# Side-chain changes in a minibinder against a CopG domain-containing protein

The target was a bacterial ribbon-helix-helix protein, annotated as CopG domain-containing.

Target sequence: MSPFDSHHRMVSIKFRADDYLDLKAAAEKVDKPVSNFAREIVLDKIHDRPGTIKNYIKFLDARVASNFKRISEISPVREVEIKVLKGENSIFIGMKKLLKKIL

Starting minibinder: MSEEIKEAYEEFLERLKENLEEFPELDEIVPEVIELFESLFSGKKPSSEEIKRFREILKKLEAVLKKSGQKYYGISEEELKKEVQ

A model of the two together, with the target as the first chain:
């Protein structure tokens, strides 16, 4: 085994036949090889990836709400400042939508 | 990558493109934003460093947009003063 191969480790997991078929069907539903699908589930569980992404979404929601509040508070003649805040929110809303799909 | 994720990513990129037309300085942060999301697509491990990096990228994005707006705002103030005089 070369040094490059040594940074990966193998785990063998046995399933009942019907449990394996369920796992395989779930993997096919998302167009992934069964081993890759299983690996992703295990990594998601131990890394709290969903919690991290939810925190990103919460932070973006707060920024979007703050920017809308500021737009409502400033004079409408401040067109450039309003454009900047709307530009921020356009990007933040796009980020949030994408993060929700990745979640 | 699912079709729903691809569609959402394409929508996000379109929002960036539209903002770049109005705020050209945004180009300074675009590679970092794209790199962040491509990392998230890979499913790589989230960490306290990644959370901090996400917040830093948002802070830089806000700074860049304010920098571009301050240039345009300064021009608008100057024009407003001419019109009042």
């Amino acid at each position: 085994m070369s040094p490059f191969d040594s940074h990966h480790r193998m785990v063998s997991i046995k399933f009942r036949a019907d449990d394996y078929l369920d796992l395989k069907a779930a993997a096919e539903k998302v167009d992934k090889p069964v081993s890759n699908f299983a690996r992703e589930i295990v990594l998601d569980k131990i890394h709290d990836r969903p919690g991290t992404i939810k925190n990103y979404i919460k932070f973006l929601d707060a920024r979007v709400a703050s920017n809308f509040k500021r737009i409502s508070e400033i004079s409408p003649v401040r067109e450039v400042e309003i454009k900047v805040l709307k530009g921020e929110n356009s990007i933040f809303i796009g980020m949030k939508k994408l993060l929700k799909k990745i979640l | 990558m699912s079709e729903e994720i691809k569609e959402a990513y394409e929508e996000f990129l379109e929002r960036l493109k539209e903002n770049l037309e109005e705020f050209p300085e945004l180009d300074e942060i675009v590679p970092e934003v794209i790199e962040l999301f491509e990392s998230l697509f890979s499913g790589k491990k989230p960490s306290s460093e990644e959370i901090k990096r996400f917040r830093e990228i948002l802070k830089k994005l806000e700074a860049v947009l304010k920098k571009s707006g301050q240039k345009y705002y300064g021009i608008s103030e100057e024009e407003l003063k001419k019109e009042v005089q």

All structures and outcomes here were computed, and the rankings reflect predicted interface quality rather than measured affinity.

1. The first variant carried I51S in the binder's third helix, where Ile51 had packed against Thr52 of the target. It ranked better than the starting design and became the template. Ser51 only grazed target Thr52 and Tyr56, while in the first helix binder Asn19 gained a hydrogen bond to target Ser90 and binder Glu11 lost its salt bridge to target Lys97. A smaller side chain may have let the binder settle differently, although the local contacts did not explain the gain.

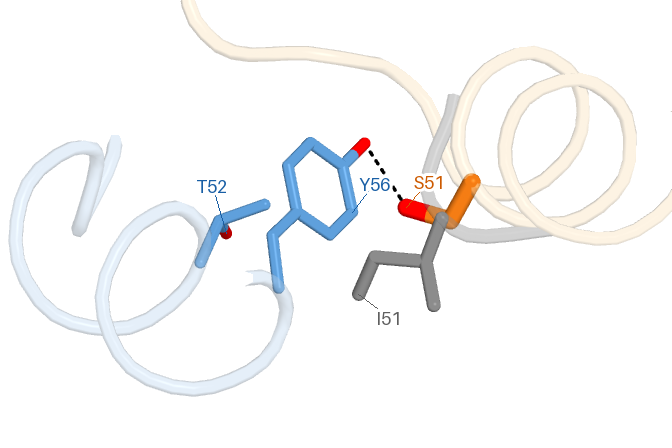
The I51S change, with the old side chain in gray, the new one in orange, and target Thr52 and Tyr56 in blue. Dashes in these pictures mark polar contacts in a single prediction; the text goes by what most predictions agree on, which may be fewer bonds.

2. A8Y and F54L were introduced together. Binder Ala8, in the first helix, had touched target Lys101, and binder Phe54, in the third, had rested on target Tyr56 and Leu60. The variant was far inferior by the score and was discarded. It could not be placed on the target with confidence, so no new contacts could be assigned. Added bulk at position 8, loss of the ring at 54, or both could have been responsible.

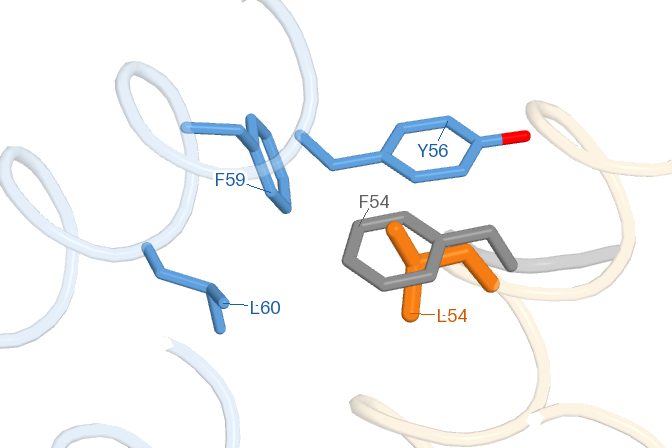
F54L beside target Tyr56, Phe59 and Leu60, with the variant laid onto the earlier design's pose.

3. K45L altered the loop between the binder's second and third helices, where Lys45 had lain against target His47. The ranking was essentially unchanged, and the template was retained. Leu45 reached target Leu43, Asp44, His47 and Arg49, but broader contact with this largely polar patch apparently added little.

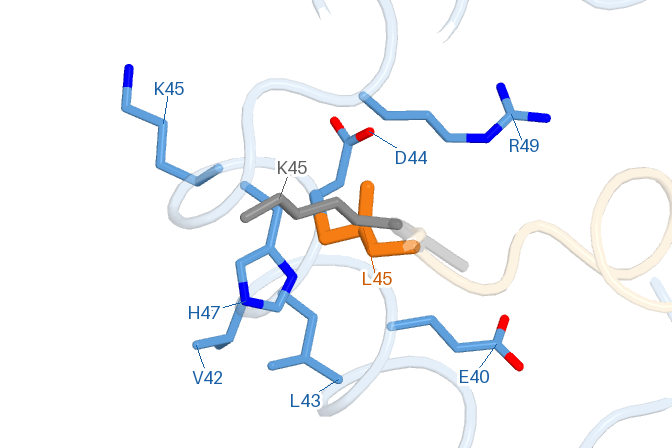
K45L near target Leu43, Asp44, His47 and Arg49, with the old binder laid onto the new pose.

4. A8Y was next paired with G69W. Binder Ala8 had contacted target Lys101, while Gly69, in the third helix, had only brushed target Val80 and Val84. This variant was expected to be a weaker binder and was not kept. Tyr8 packed on target Lys97 and Lys101, and Trp69 on target Val80, Glu81 and Val84, but the hydrogen bond from binder Asn19 to target Ser90 disappeared. Large rings at two formerly small positions may have disturbed the fit. Both variants containing A8Y had ranked worse, although neither isolated it.

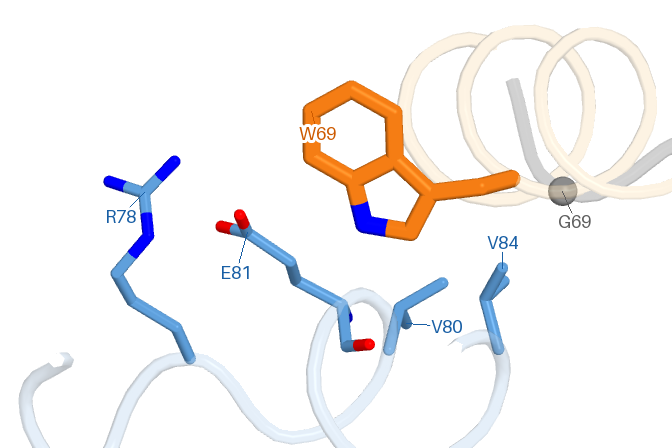
G69W near target Val80, Glu81 and Val84, with the old binder laid onto the new pose.

5. E62Y replaced a third-helix glutamate that had formed a salt bridge with target Arg63, packed on target Phe92 and lain against the like-charged target Glu88. The modelled interaction was about as strong as before, so the template stood. Tyr62 packed on target Val84 and Glu88. Losing an attraction and a repulsion together may have left the balance unchanged.

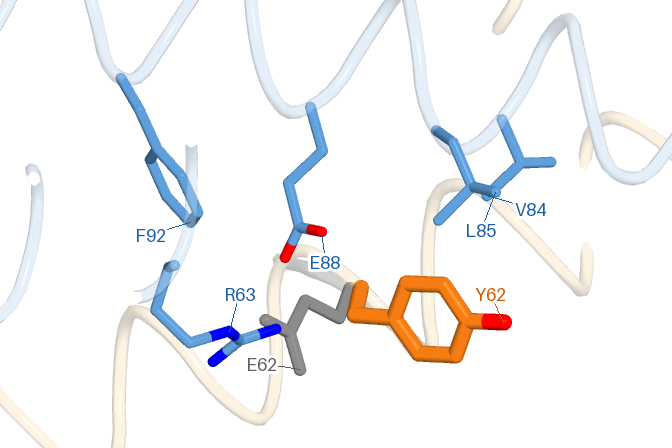
E62Y among target Arg63, Val84, Glu88 and Phe92.

6. L61H changed a third-helix leucine that had packed against target Ile91 and Phe92. The variant ranked far worse and was set aside. His61 still met Phe92 but exchanged Ile91 for target Glu88, and binder Arg15 lost its hydrogen bonds to target Ser90. A polar imidazole is costly to bury without hydrogen-bonding partners, and it probably suited this hydrophobic patch much less well than leucine.

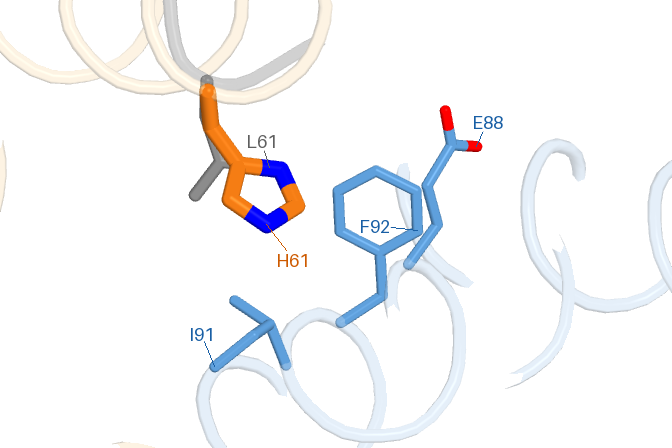
L61H beside target Glu88, Ile91 and Phe92, with the old binder laid onto the new pose.

7. In the binder's first helix, F12L replaced a ring that had covered target Gly94, Met95 and Leu98. The change was predicted to stabilize the complex, and the variant, which also carried I51S, became the template. Leu12 kept Gly94 and Met95 but no longer reached Leu98. Binder Glu11 recovered its salt bridge with target Lys97, and binder Asn19 packed on target Gly87 while giving up its hydrogen bond to target Ser90. Glycine leaves the target's backbone exposed here, and a more compact hydrophobic side chain may have let the helices lie together more comfortably.

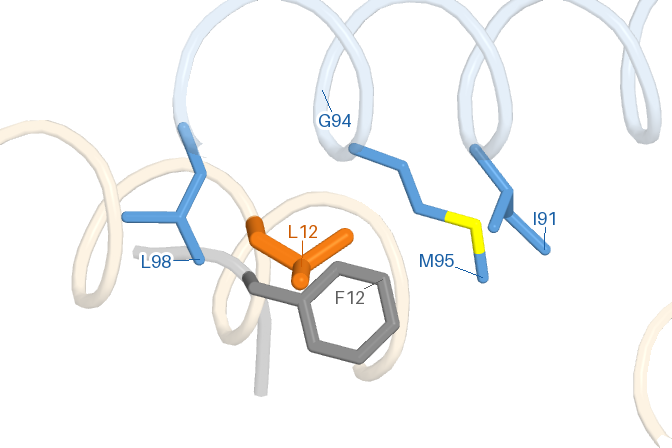
F12L against target Ile91, Gly94, Met95 and Leu98.

8. S47Y put an aromatic residue at a binder loop position that had made no consistent contact with the target. The variant was level with the template by the score and was not adopted. Tyr47 packed on target His47 and Arg49 and hydrogen-bonded to the latter, while binder Ile5 lost contact with target Ile102. As with K45L, extra contact with this target loop brought no evident benefit.

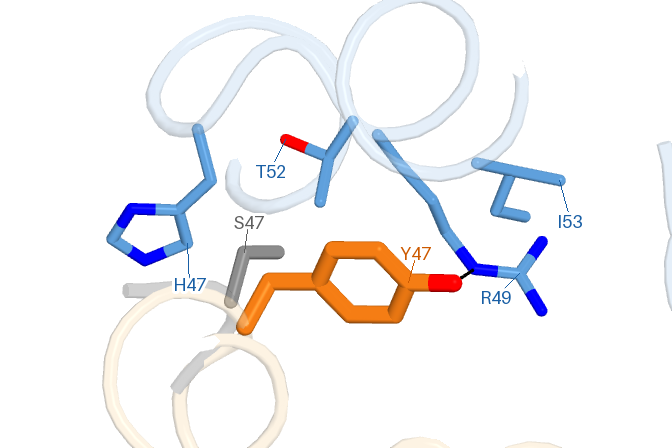
S47Y near target His47 and Arg49, with the old binder laid onto the new pose.

9. E11R and P46A were combined. Binder Glu11 had formed the salt bridge with target Lys97, and Pro46, in the loop, had lightly touched target His47. The ranking hardly moved, and the template stayed. Neither Arg11 nor Ala46 held a lasting contact with the target. The salt bridge therefore seemed dispensable, in keeping with its coming and going in earlier variants, although the two changes were not separated.

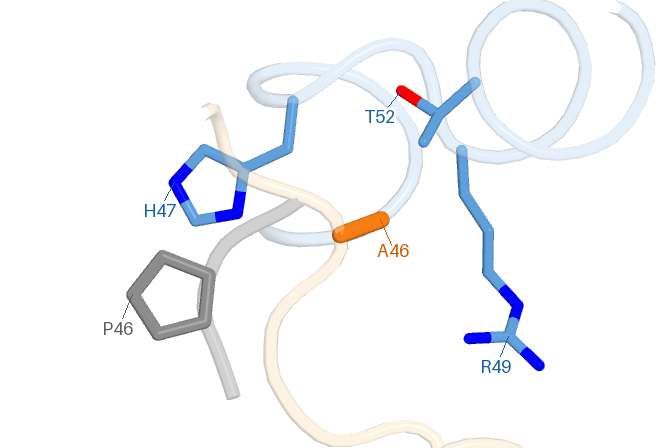
P46A near target His47, Arg49 and Thr52, with the old binder laid onto the new pose.

10. R55K exchanged one basic residue for another in the third helix, where binder Arg55 had leaned on target Phe59. The predicted stability of the complex was unaffected, and arginine was retained. Lys55 made the same contact, presumably because either long side chain could lie against the ring.

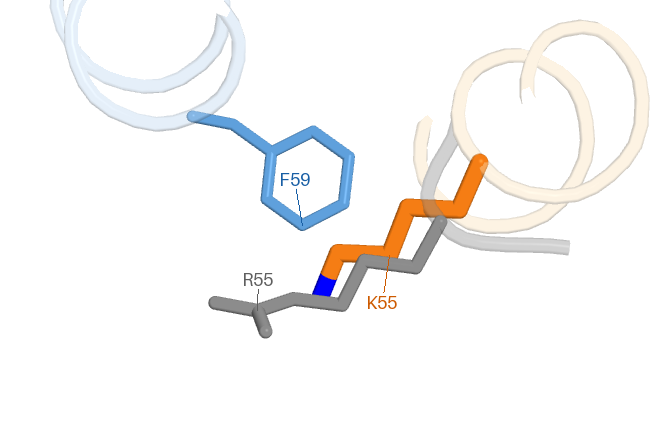
R55K beside target Phe59.

11. L65W was made together with I75Y. Binder Leu65, in the third helix, had packed on target Glu88, and Ile75, in the following loop, had had no regular partner on the target. The pair was predicted to destabilize the complex and was dropped. Trp65 packed on target Val84 and Glu88, and Tyr75 packed on and hydrogen-bonded to target Arg78 and Glu81. However, binder Leu58 lost target Leu60 and Met95, and binder Val33 also lost Met95. One or both rings may have gained peripheral contact at the expense of central hydrophobic packing.

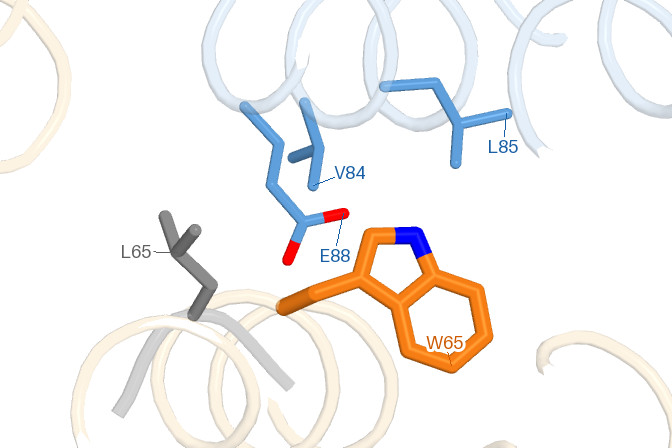
L65W near target Val84, Leu85 and Glu88, with the old binder laid onto the new pose.

12. S47T returned to the binder loop serine that had lacked a stable target contact. The variant ranked about equally, leaving the template in place. Thr47 likewise found no steady partner, so its extra methyl group probably had nothing to act on.

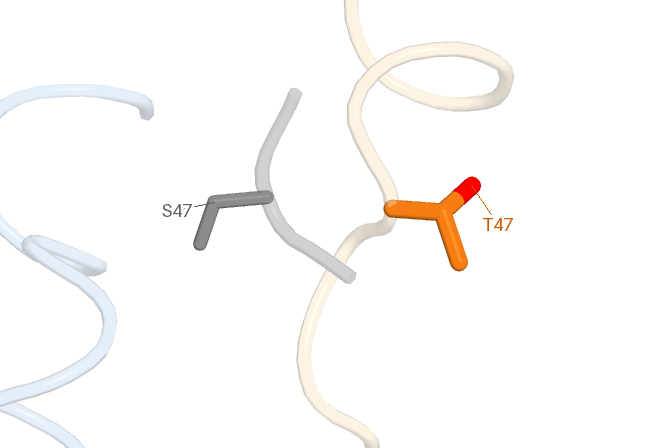
S47T, with the old binder laid onto the new pose and no target residue close enough to be drawn.

13. F54T changed the third-helix phenylalanine that had packed on target Tyr56 and Leu60. The modelled interaction became weaker, and the change was not kept. Thr54 packed on Tyr56 and hydrogen-bonded to it but did not reach Leu60. Nearby, binder Arg55 lost target Phe59 and binder Leu58 lost target Phe92. The hydrogen bond apparently could not replace the ring's broad nonpolar surface, a reading also compatible with the paired variant containing F54L.

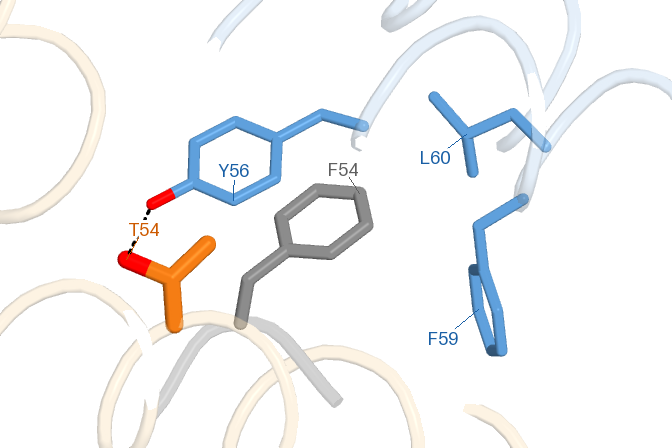
F54T facing target Tyr56, Phe59 and Leu60.

14. Y9I and L26Q were applied in the binder's first and second helices, where Tyr9 had packed on target Leu98 and Leu26 on target Ile91. The variant was expected to be a much weaker binder and was rejected. Ile9 still touched Leu98, but Gln26 made no persistent target contact. Binder Ile5, Val33 and Phe41 also lost their contacts with target Ile102, Met95 and Leu98, respectively. The smaller residue at 9, the polar one at 26, or both may have loosened the binder's hydrophobic face.

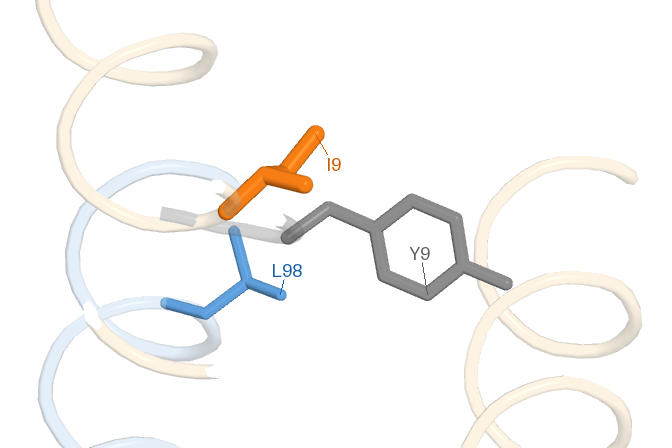
Y9I beside target Leu98.

15. E50R reversed a charge at the start of the third helix, where binder Glu50 had made only slight contact with target Tyr56. The variant was neither superior nor inferior by the score, and the template was kept. Arg50 lay near the like-charged target Arg49 without apparent penalty, perhaps because both flexible side chains could remain solvated.

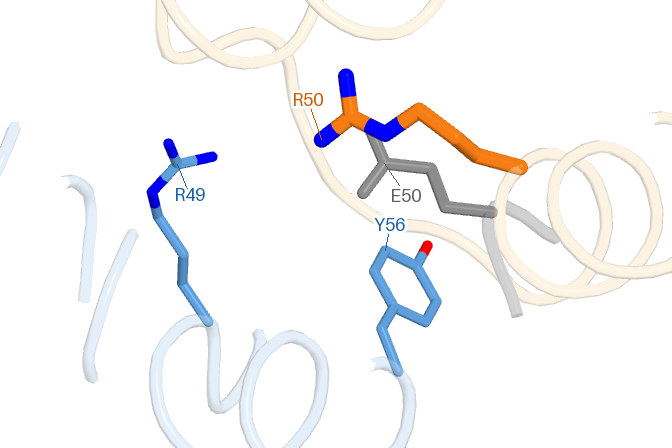
E50R near target Arg49 and Tyr56.

16. K66S shortened a third-helix lysine that had just reached target Val84. Predicted binding remained much the same, and the change was not carried forward. Ser66 touched Val84 equally lightly, suggesting that the lysine's length and charge had contributed little.

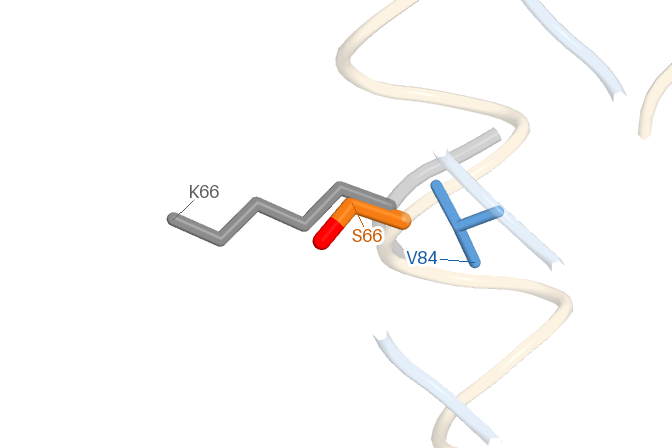
K66S near target Val84.

17. E50D kept the charge but shortened binder Glu50, which had skimmed target Tyr56. The variant ranked alongside the template and did not replace it. Asp50 made the same marginal contact, and binder Phe54 picked up target Phe59. Together with E50R, this suggested that neither charge nor length mattered much at position 50.

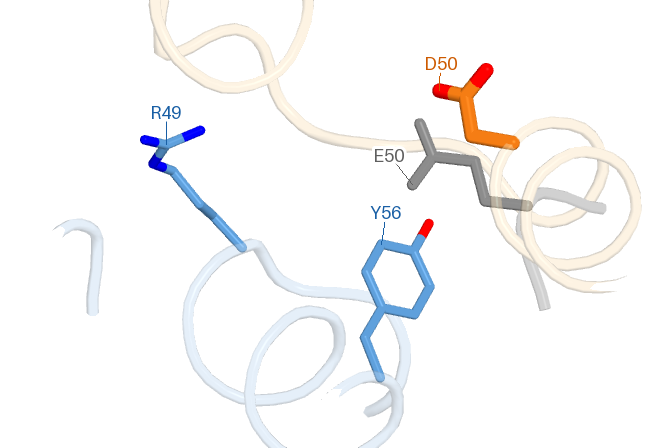
E50D near target Arg49 and Tyr56.

18. L65R and S68I were introduced about a turn apart in the third helix. Binder Leu65 had packed on target Glu88, whereas Ser68 had made no sustained target contact. The variant was superior by the score and became the template. Arg65 formed a salt bridge with Glu88 and packed on target Val84, Leu85 and Glu88, despite lying near target Arg70, while Ile68 packed on Val84. Arginine, with an aliphatic stem and a charged tip, plausibly matched this mixed surface, and isoleucine added nonpolar cover. Their separate contributions were not resolved.

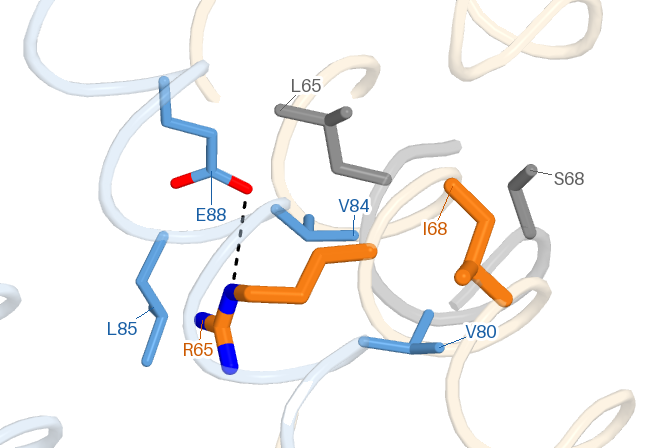
L65R and S68I against target Val80, Val84, Leu85 and Glu88, with the old binder laid onto the new pose.

19. S39E added a negative charge in the binder's second helix, where Ser39 had not engaged the target in any steady way. The modelled interaction was little altered, and the template was retained. Glu39 also stayed clear of the target, probably facing solvent, although binder Ser51 gained a hydrogen bond to target Tyr56.

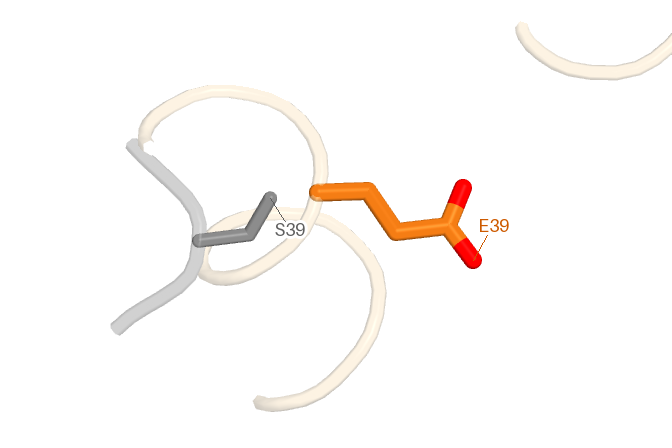
S39E, with no target residue close enough to be drawn.

The best design overall was variant 18, which carried I51S, F12L, L65R and S68I. It ranked far better than the starting design, and its interface was predicted with confidence.

Final minibinder: MSEEIKEAYEELLERLKENLEEFPELDEIVPEVIELFESLFSGKKPSSEESKRFREILKKLEAVRKKIGQKYYGISEEELKKEVQ

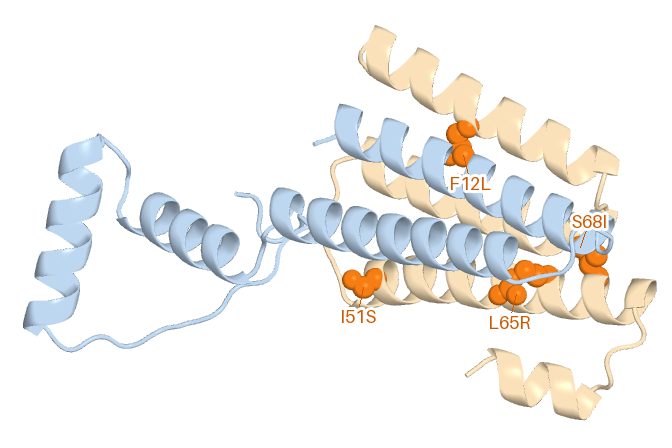
The final complex, with the target in pale blue, the binder in pale orange and the side chains that differ from the start as orange spheres.

The predictions favored a continuous hydrophobic face against target Ile91, Phe92, Gly94, Met95, Leu98, Leu99 and Ile102. Binder Ile5, Ala8, Tyr9, Leu12, Leu16, Phe37, Phe41, Leu58 and Leu61 supplied it, although most were never changed individually. The clearest preferences were for leucine over histidine at 61, leucine over phenylalanine at 12, and phenylalanine over threonine at 54, where the ring met target Tyr56, Phe59 and Leu60. Serine was preferred to isoleucine at binder position 51. Around target Val84, Leu85 and Glu88, the predictions favored the combination of a long basic side chain at 65 and a branched hydrophobic one at 68. Binder Arg15 kept its hydrogen bonds to target Ser90, Glu22 its salt bridge to target Lys83, and Tyr73 gripped target residues 78 to 81, but none of these three was varied.

The changes tried at binder positions 11, 39, 45, 46, 47, 50, 55, 62 and 66 made little difference, even when they added contacts. The predictions argued against polar replacements for Leu61 and Phe54, against combining Y9I with L26Q, and against the paired changes that placed large rings at 8, 69, 65 or 75. Overall, they favored preserving the hydrophobic center and matching side-chain size and charge to the surface around it.